# Side-chain replacements in an antibody Fv against an Fe-S oxidoreductase

The starting design is an antibody Fv whose heavy chain (HC) and light chain (LC) sit together over a short loop of an Fe-S oxidoreductase and the helices beside it.

Target sequence: MLSMKVIYNNIIPFPGFKAINMFGVLFVRKGCTMRETDINHEMIHTAQMKEMGYVLYYVWYLVEWLIKLAMLRDCHKAYRAVSFEREAYTYEPNLIYLDLRNKYAWREYIVKSKILKK

Starting design: VH: QVQLVQSGAEVKKPGASVKVSCKASGYTFTNSVIHWVRQAPGQGLEWMGWIVFKSGRTNFAQIFQGRVTLTRDTSISTAYMDLNRLKSDDTAVYYCARDEYEEDVLRYILMTVWGAGTTVTVSS VL: DIQMTQSPSSLSASVGDRVTITCQASQDIDDFLNWYQQQPGKAPKLLIYDATSLHTGVPSRFSGSGSGTDFTFTISSLQPEDIGTYYCQQFYGRATFGGGTKLEIK

Modelled complex:
Amino acid sequence: MLSMKVIYNNIIPFPGFKAINMFGVLFVRKGCTMRETDINHEMIHTAQMKEMGYVLYYVWYLVEWLIKLAMLRDCHKAYRAVSFEREAYTYEPNLIYLDLRNKYAWREYIVKSKILKK
Amino acid sequence: QVQLVQSGAEVKKPGASVKVSCKASGYTFTNSVIHWVRQAPGQGLEWMGWIVFKSGRTNFAQIFQGRVTLTRDTSISTAYMDLNRLKSDDTAVYYCARDEYEEDVLRYILMTVWGAGTTVTVSS
Amino acid sequence: DIQMTQSPSSLSASVGDRVTITCQASQDIDDFLNWYQQQPGKAPKLLIYDATSLHTGVPSRFSGSGSGTDFTFTISSLQPEDIGTYYCQQFYGRATFGGGTKLEIK
Repeated sequence: MLSMKVIYNNIIPFPGFKAINMFGVLFVRKGCTMRETDINHEMIHTAQMKEMGYVLYYVWYLVEWLIKLAMLRDCHKAYRAVSFEREAYTYEPNLIYLDLRNKYAWREYIVKSKILKK
Repeated sequence: QVQLVQSGAEVKKPGASVKVSCKASGYTFTNSVIHWVRQAPGQGLEWMGWIVFKSGRTNFAQIFQGRVTLTRDTSISTAYMDLNRLKSDDTAVYYCARDEYEEDVLRYILMTVWGAGTTVTVSS
Repeated sequence: DIQMTQSPSSLSASVGDRVTITCQASQDIDDFLNWYQQQPGKAPKLLIYDATSLHTGVPSRFSGSGSGTDFTFTISSLQPEDIGTYYCQQFYGRATFGGGTKLEIK
């Protein structure tokens, strides 16, 4: 069964942020709520982490983000342009996506392309 | 041709439970999702939940949480909807519907095939 | 859950008329919206998926448009067989149906 451990706390992420996915465990600040689609978004990241052995996910994420930052010159635009994030935002509304997802699906989002719709 | 054949009409007393079946026949793709939708007499459609046929993973509308259970038997291509603690306002036609997955374009389309419906009447 | 406000609740039109039905979502649902037709005594039938795409076998007089929160379903030239009730249905997360629009022929 696809599920995600959620821990409500006042320690992480930093104040001003709602939640952080750390190695497939979601840490949410007390008083914040997570929509079902928000949790699905983070479960997509957990799938990306698992198939990449976790450490490589973070290394690739940072490298790709830095490249996109150099190209776009905007931190938030760079964040939204990271392939992992493009996959996750595309499919966050689709609660059955992870039952259908092919391994390494994020690769289709490295360059501008549209592969799966819904 | 995929067809969904539902079990026959049911008459129940308040407080009882009902189990409605939905059998898929014909060719099916690898990952099927079965939705359950009800319609009270003279009213609109009300989505109840879905079940992923392969994994058994489920999702429910908030108002049905705790009252509805969705299951399936993959060996006979049949999905089941159990509704407990029946009330008179649960009188409705209960539909099953399945999503279509177009493998060659990797497209998923919701509720393309519908069963004929199962009338459940709850009366004292 | 996301609320869908569908209007009008009923309408009556003549054969050949252009018919327009709208749905408004309580939040941005991008294009995650379908349109269904339910003829009297029958199960619903999918007409439009992903807000604008015509399902296989559906006549071209049916069309859908919109994204975000405001969606429109149109029958360009009403036919006698189009009588029934029309529902929008969002699927951004959990599915929700609109209240329906009953279409009658004058």

All structures and outcomes here are computed predictions, untested by experiment. Numbering runs sequentially along each chain, without an antibody scheme, and residues lacking an HC or LC label belong to the target.

At the centre, HC W50 lies against L95 and I96, with HC V33 and HC Y108 also covering I96. LC F32 and LC Y92 flank P93. Polar contacts border this patch: HC S55 and HC R57 engage D99, while HC N59 and LC R94 engage E36. Each variant is made from, and compared with, the best design so far, called the parent.

## 1. HC R57K, HC L106F and HC R107K

Modelling HC R57K, HC L106F and HC R107K together suggests much poorer binding. In the parent, HC R57 rests on L2, hydrogen-bonds to the L95 backbone and forms a salt bridge with D99. HC L106 meets L116, and HC R107 grazes K117. Lysine keeps the charge but lacks arginine's branched array of hydrogen-bond donors, which may matter, although the variant cannot be placed reliably. The parent stays.

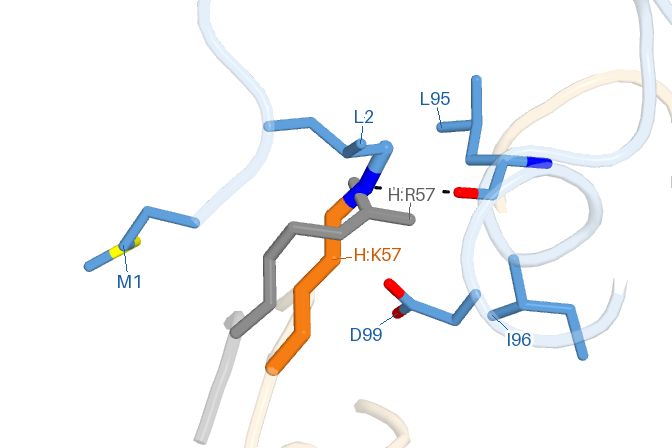
HC R57K near target L2, L95 and D99, with the old side chain gray, the new one orange and target residues blue. In every panel, a dashed line is a polar contact in that particular model; the discussion ignores those that don't recur across predictions.

## 2. HC R57I, HC L106V and LC F91I

With HC R57I, HC L106V and LC F91I introduced, predicted affinity falls sharply. Isoleucine cannot reproduce the arginine's polar bonds to D99 and L95, and the other replacements shrink side chains beside L116 and P93. No dependable structure emerges to separate these effects, and the set is dropped.

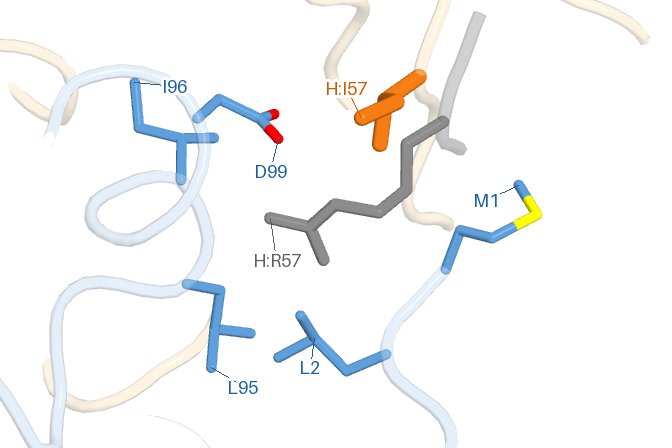
HC R57I beside target L2, L95 and D99.

## 3. HC E102P

HC E102P is predicted to be roughly affinity-neutral. The glutamate, in CDR-H3, has no lasting target contact, and proline only brushes L100. Elsewhere, HC V52 gains I96, and HC V105 gains packing with Y97 and a backbone hydrogen bond to N94, while LC D50 leaves K118. These shifts bring no clear advantage, so the parent is retained.

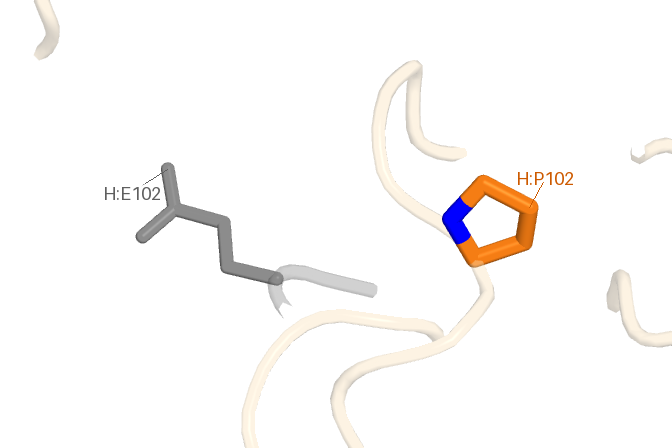
HC E102P with the old binder laid onto the new pose and no target residue close enough to draw.

## 4. HC R57H, HC Y108I and LC R94Y

Should the binder carry HC R57H, HC Y108I and LC R94Y, its affinity is expected to drop steeply. The arginines that pair with D99 and E36 both go, as does the ring covering I96 and L100. Losing positive charge opposite both acids is a plausible cause, but the variant's placement is uncertain. It is set aside.

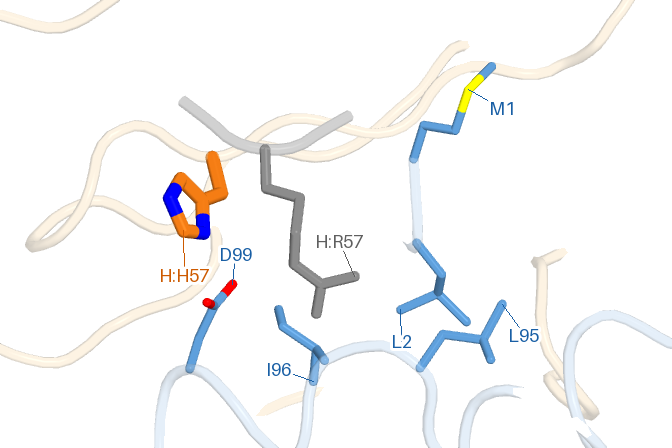
HC R57H with target L2, L95 and D99.

## 5. LC F91D

Evaluating LC F91D suggests essentially unchanged binding. Phenylalanine and aspartate each make only glancing contact with P93, which probably explains why so large a chemical change matters so little. The parent keeps phenylalanine.

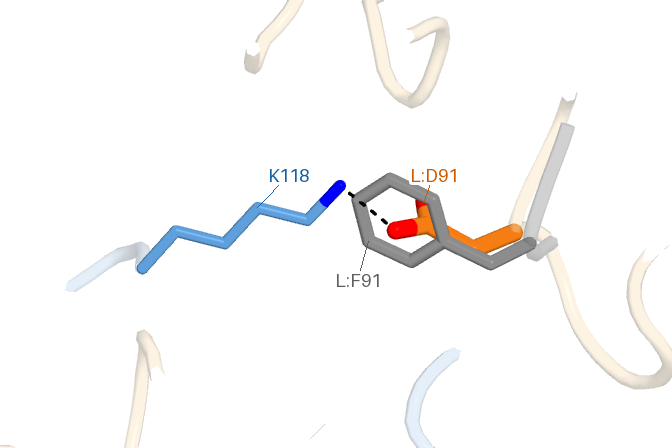
LC F91D and target K118.

## 6. LC F32D, LC F91Y and LC R94K

With LC F32D, LC F91Y and LC R94K in place, computed affinity falls a long way. Lysine could still pair with E36, and LC F91 is peripheral, whereas aspartate puts a charge where the LC F32 ring covers nonpolar P93. That makes LC F32D the likeliest cause, though no trustworthy structure confirms it. The parent stands.

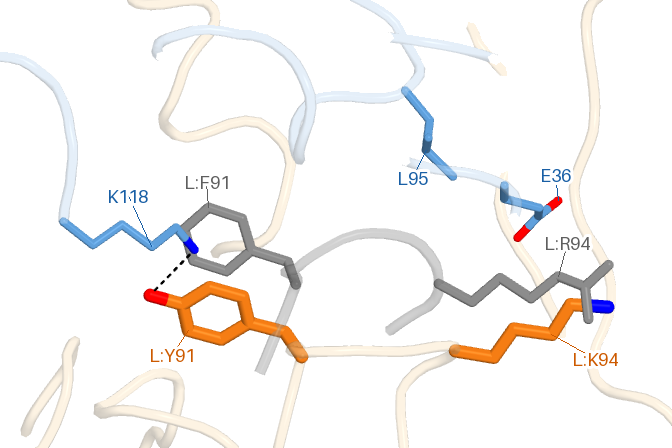
LC R94K and LC F91Y with target E36, L95 and K118.

## 7. HC V105N

HC V105N is predicted to be affinity-enhancing. The valine has no persistent contact, and asparagine merely skims L116. Its neighbours gain more: HC L106 now rests on Y97 and HC R107 on L116. The benefit may therefore be indirect, with asparagine's different backbone preferences letting CDR-H3 settle in a new arrangement. This variant becomes the parent.

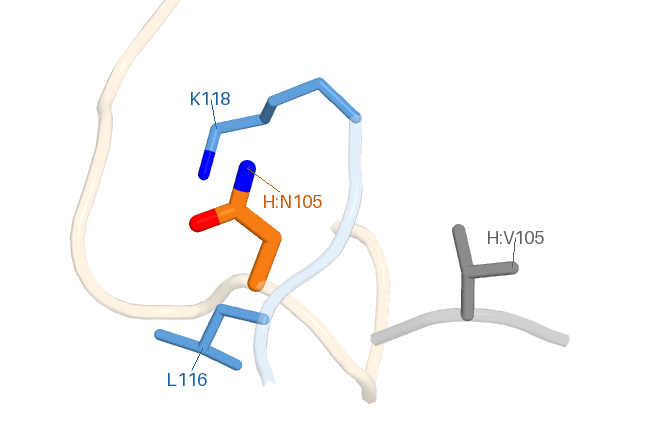
HC V105N near target L116 and K118, with the old binder laid onto the new pose.

## 8. HC S55N

Should the binder carry HC S55N, its affinity is expected to hold steady. Serine and asparagine both hydrogen-bond to D99, so either small, neutral donor seems to serve. Serine is kept.

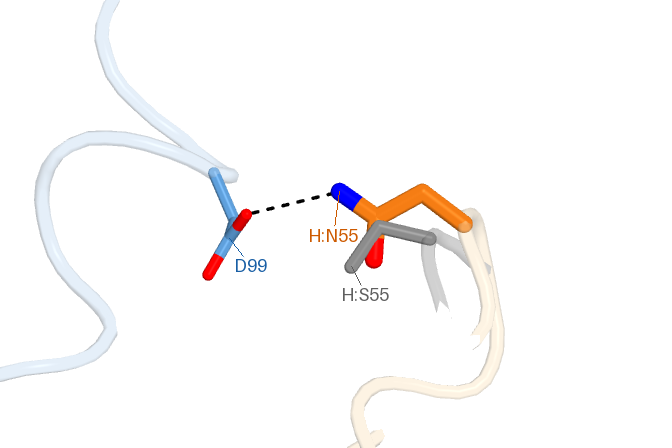
HC S55N beside target D99.

## 9. HC Y108W, HC I109N and LC F91N

Modelling HC Y108W, HC I109N and LC F91N suggests little change in binding. In the current parent, HC Y108 only grazes N94, and HC I109 covers I96. Tryptophan packs against both N94 and I96, while HC N109 loses hold of the target and HC R107 leaves L116. LC N91 remains marginal to P93. The larger ring may compensate for the lost isoleucine, and none of the replacements is adopted.

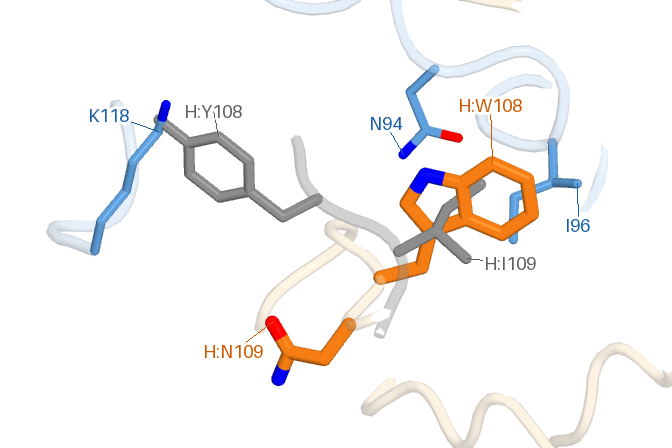
HC Y108W and HC I109N with target N94, I96 and K118.

## 10. HC Y101I, HC Y108F and LC Y92R

With HC Y101I, HC Y108F and LC Y92R introduced, predicted affinity falls. HC Y101 spans I96 and L100, but isoleucine reaches only L100, and HC F108 lies against K117. LC R92 keeps P93 and turns a hydrogen bond with E92 into a salt bridge, yet gives up T37. The new charge pair apparently does not repay the lost aromatic packing, and the parent stays.

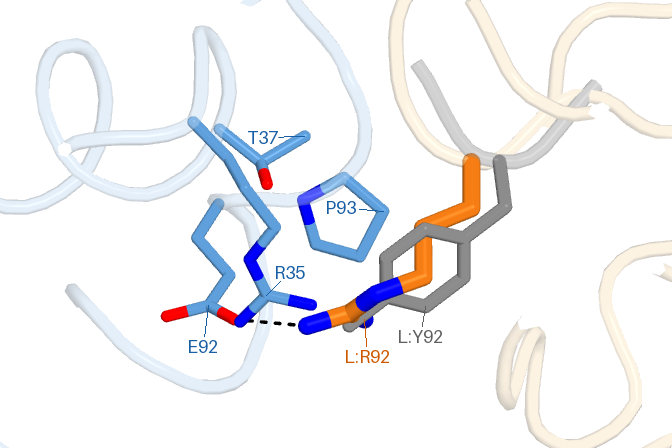
LC Y92R among target R35, T37, E92 and P93.

## 11. HC N59Q

HC N59Q is computed to be affinity-reducing. Asparagine hydrogen-bonds to E36, whereas glutamine hardly meets it. HC V52 also loses D99, and HC R57 loses its bond to the L95 backbone. Since the amide is unchanged, the extra methylene probably disturbs the fit of CDR-H2. Asparagine is retained.

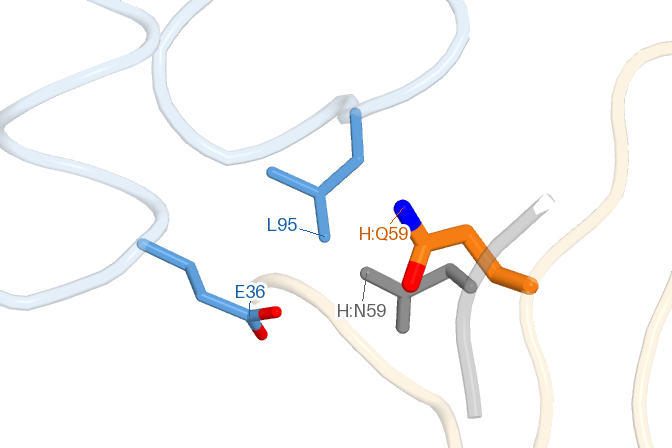
HC N59Q near target E36 and L95.

## 12. HC V33S, HC D104G and LC R94K

Should the binder carry HC V33S, HC D104G and LC R94K, its affinity is expected to rise greatly. Serine loosens the valine's contact with I96, glycine brushes K114 where aspartate has no stable partner, and lysine preserves the E36 salt bridge. HC Y101 gains a hydrogen bond to N94, while HC R107 leaves L116.

Glycine's flexibility may help CDR-H3 seat itself, but these modest contact changes do not explain so large a gain, and no single replacement can be credited. All three pass into the new parent.

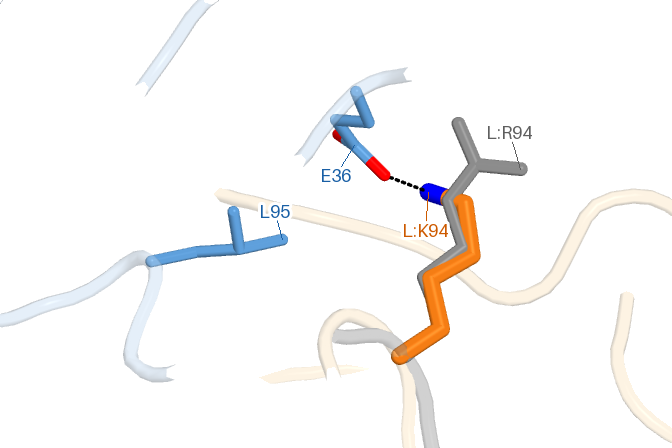
LC R94K beside target E36 and L95.

## 13. HC S55R, HC G104I and LC D31Y

Evaluating HC S55R, HC G104I and LC D31Y suggests far poorer binding. Arginine exchanges serine's hydrogen bond to D99 for packing and a salt bridge, while the other two positions lose their faint contacts with K114 and K117. HC Y101 also loses its bond to N94, and HC I109 leaves I96. A bulky, branched residue in place of glycine may distort CDR-H3, although its effect is not isolated. The parent stands.

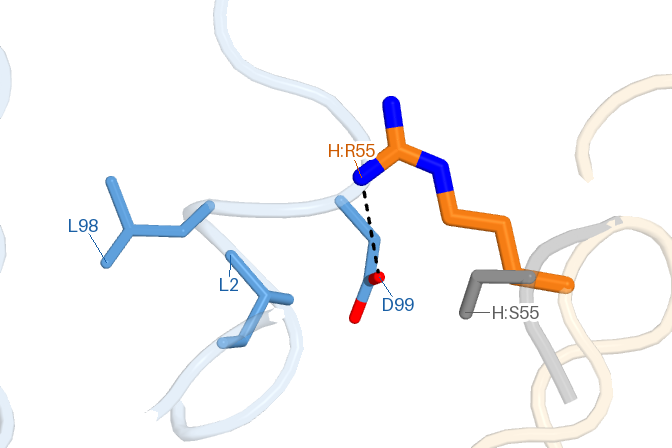
HC S55R with target L2, L98 and D99.

## 14. HC V52R, HC L106V and LC D30Q

With HC V52R, HC L106V and LC D30Q introduced, modelled affinity drops sharply. In the parent, HC L106 nestles against Y91, Y97 and L100 and makes a backbone hydrogen bond to N94. Valine abandons that site and only skims L116 and K117, while HC Y101 and HC I109 lose contacts with N94.

HC R52 adds a D99 salt bridge and joins HC Y108 on I96, but HC S55 loses its bond to D99. LC Q30 just reaches T90. The displaced CDR-H3 plausibly outweighs the gains, and the set is discarded.

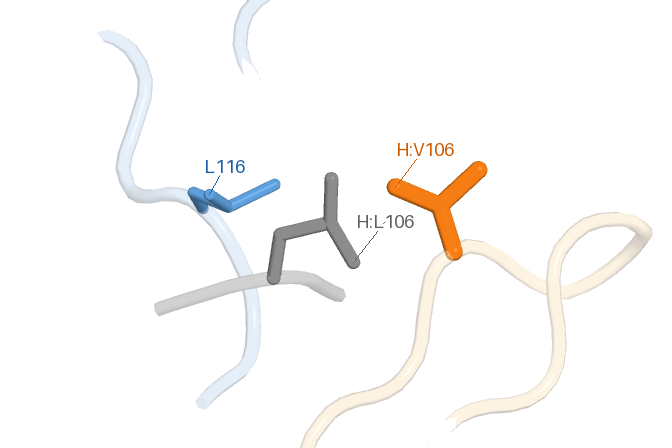
HC L106V near target L116, with the old binder laid onto the new pose.

## 15. HC S33A

HC S33A is predicted to be about affinity-neutral. Both side chains touch I96 only lightly, so the hydroxyl appears dispensable. The parent keeps serine.

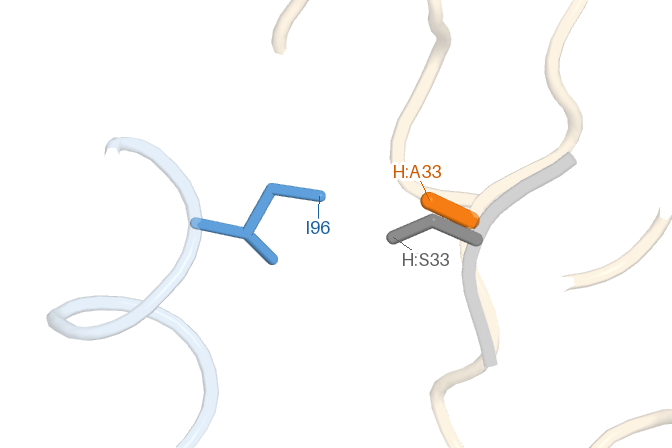
HC S33A beside target I96.

## 16. HC V52N

Should the binder carry HC V52N, its affinity is expected to fall steeply. Valine sits against D99, and with asparagine the complex cannot be modelled confidently. A compact nonpolar group may be needed to support the neighbouring polar contacts to D99. Valine stays.

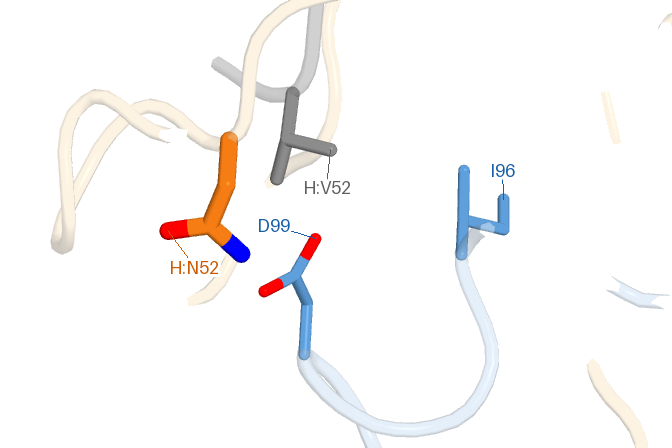
HC V52N with target I96 and D99.

## 17. HC R57K

Modelling HC R57K alone suggests much poorer binding. Lysine rests on M1, giving up arginine's contacts with L2, the L95 backbone and D99, and HC Y101 loses its bond to N94. Positive charge alone seems insufficient where the flat guanidinium group can link a backbone carbonyl and a carboxylate. This reading also fits variants 1, 2 and 4, and arginine is kept.

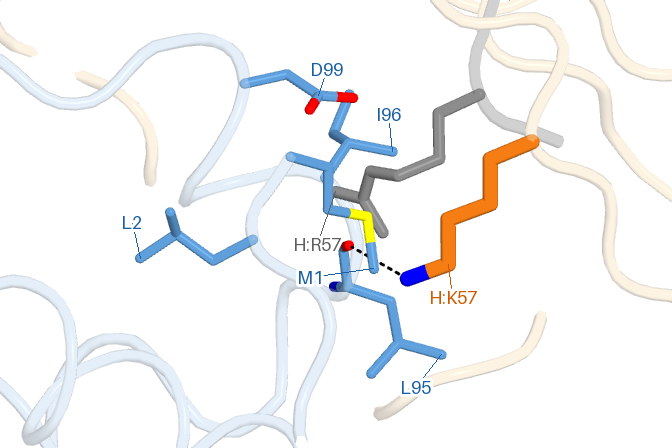
HC R57K among target M1, L2, L95 and D99.

## The final design

The best design is variant 12, which carries HC V33S, HC D104G, HC V105N and LC R94K. Its interface is modelled with confidence, and it is predicted to bind far better than the starting design.

Final sequence: VH: QVQLVQSGAEVKKPGASVKVSCKASGYTFTNSSIHWVRQAPGQGLEWMGWIVFKSGRTNFAQIFQGRVTLTRDTSISTAYMDLNRLKSDDTAVYYCARDEYEEGNLRYILMTVWGAGTTVTVSS VL: DIQMTQSPSSLSASVGDRVTITCQASQDIDDFLNWYQQQPGKAPKLLIYDATSLHTGVPSRFSGSGSGTDFTFTISSLQPEDIGTYYCQQFYGKATFGGGTKLEIK

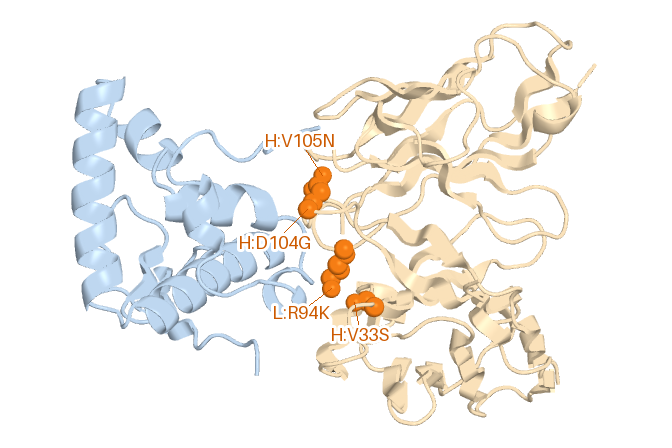
The whole final complex, with the target pale blue, the binder pale orange and side chains that differ from the start as orange spheres.

## What this target wants from a binder

The predictions favor nonpolar cover for the target's central loop and nearby helices. HC W50 lies on L95 and I96, HC I109 on N94 and I96, and LC F32 and LC Y92 on P93. HC L106 reaches Y91, Y97 and L100. Hydrogen bonds from HC Y101 to N94 and from the LC G93 backbone to P93 complete the patch. HC G104 and HC N105 hardly contact the target and may help by shaping CDR-H3.

At the acidic edges, the predictions favor precise geometry. D99 is best met by arginine at HC 57, valine at HC 52 and a small neutral donor at HC 55. E36 suits asparagine at HC 59 and lysine or arginine at LC 94. LC 91 tolerates quite different side chains, and HC 33 accepts serine or alanine.

The clearest things to avoid are replacing HC R57, even with lysine, making HC V52 polar and lengthening HC N59. Combined replacements also caution against shortening HC L106, adding bulk at HC G104 or removing the rings around P93. None of the variants that gain a salt bridge while losing established packing is predicted to bind better.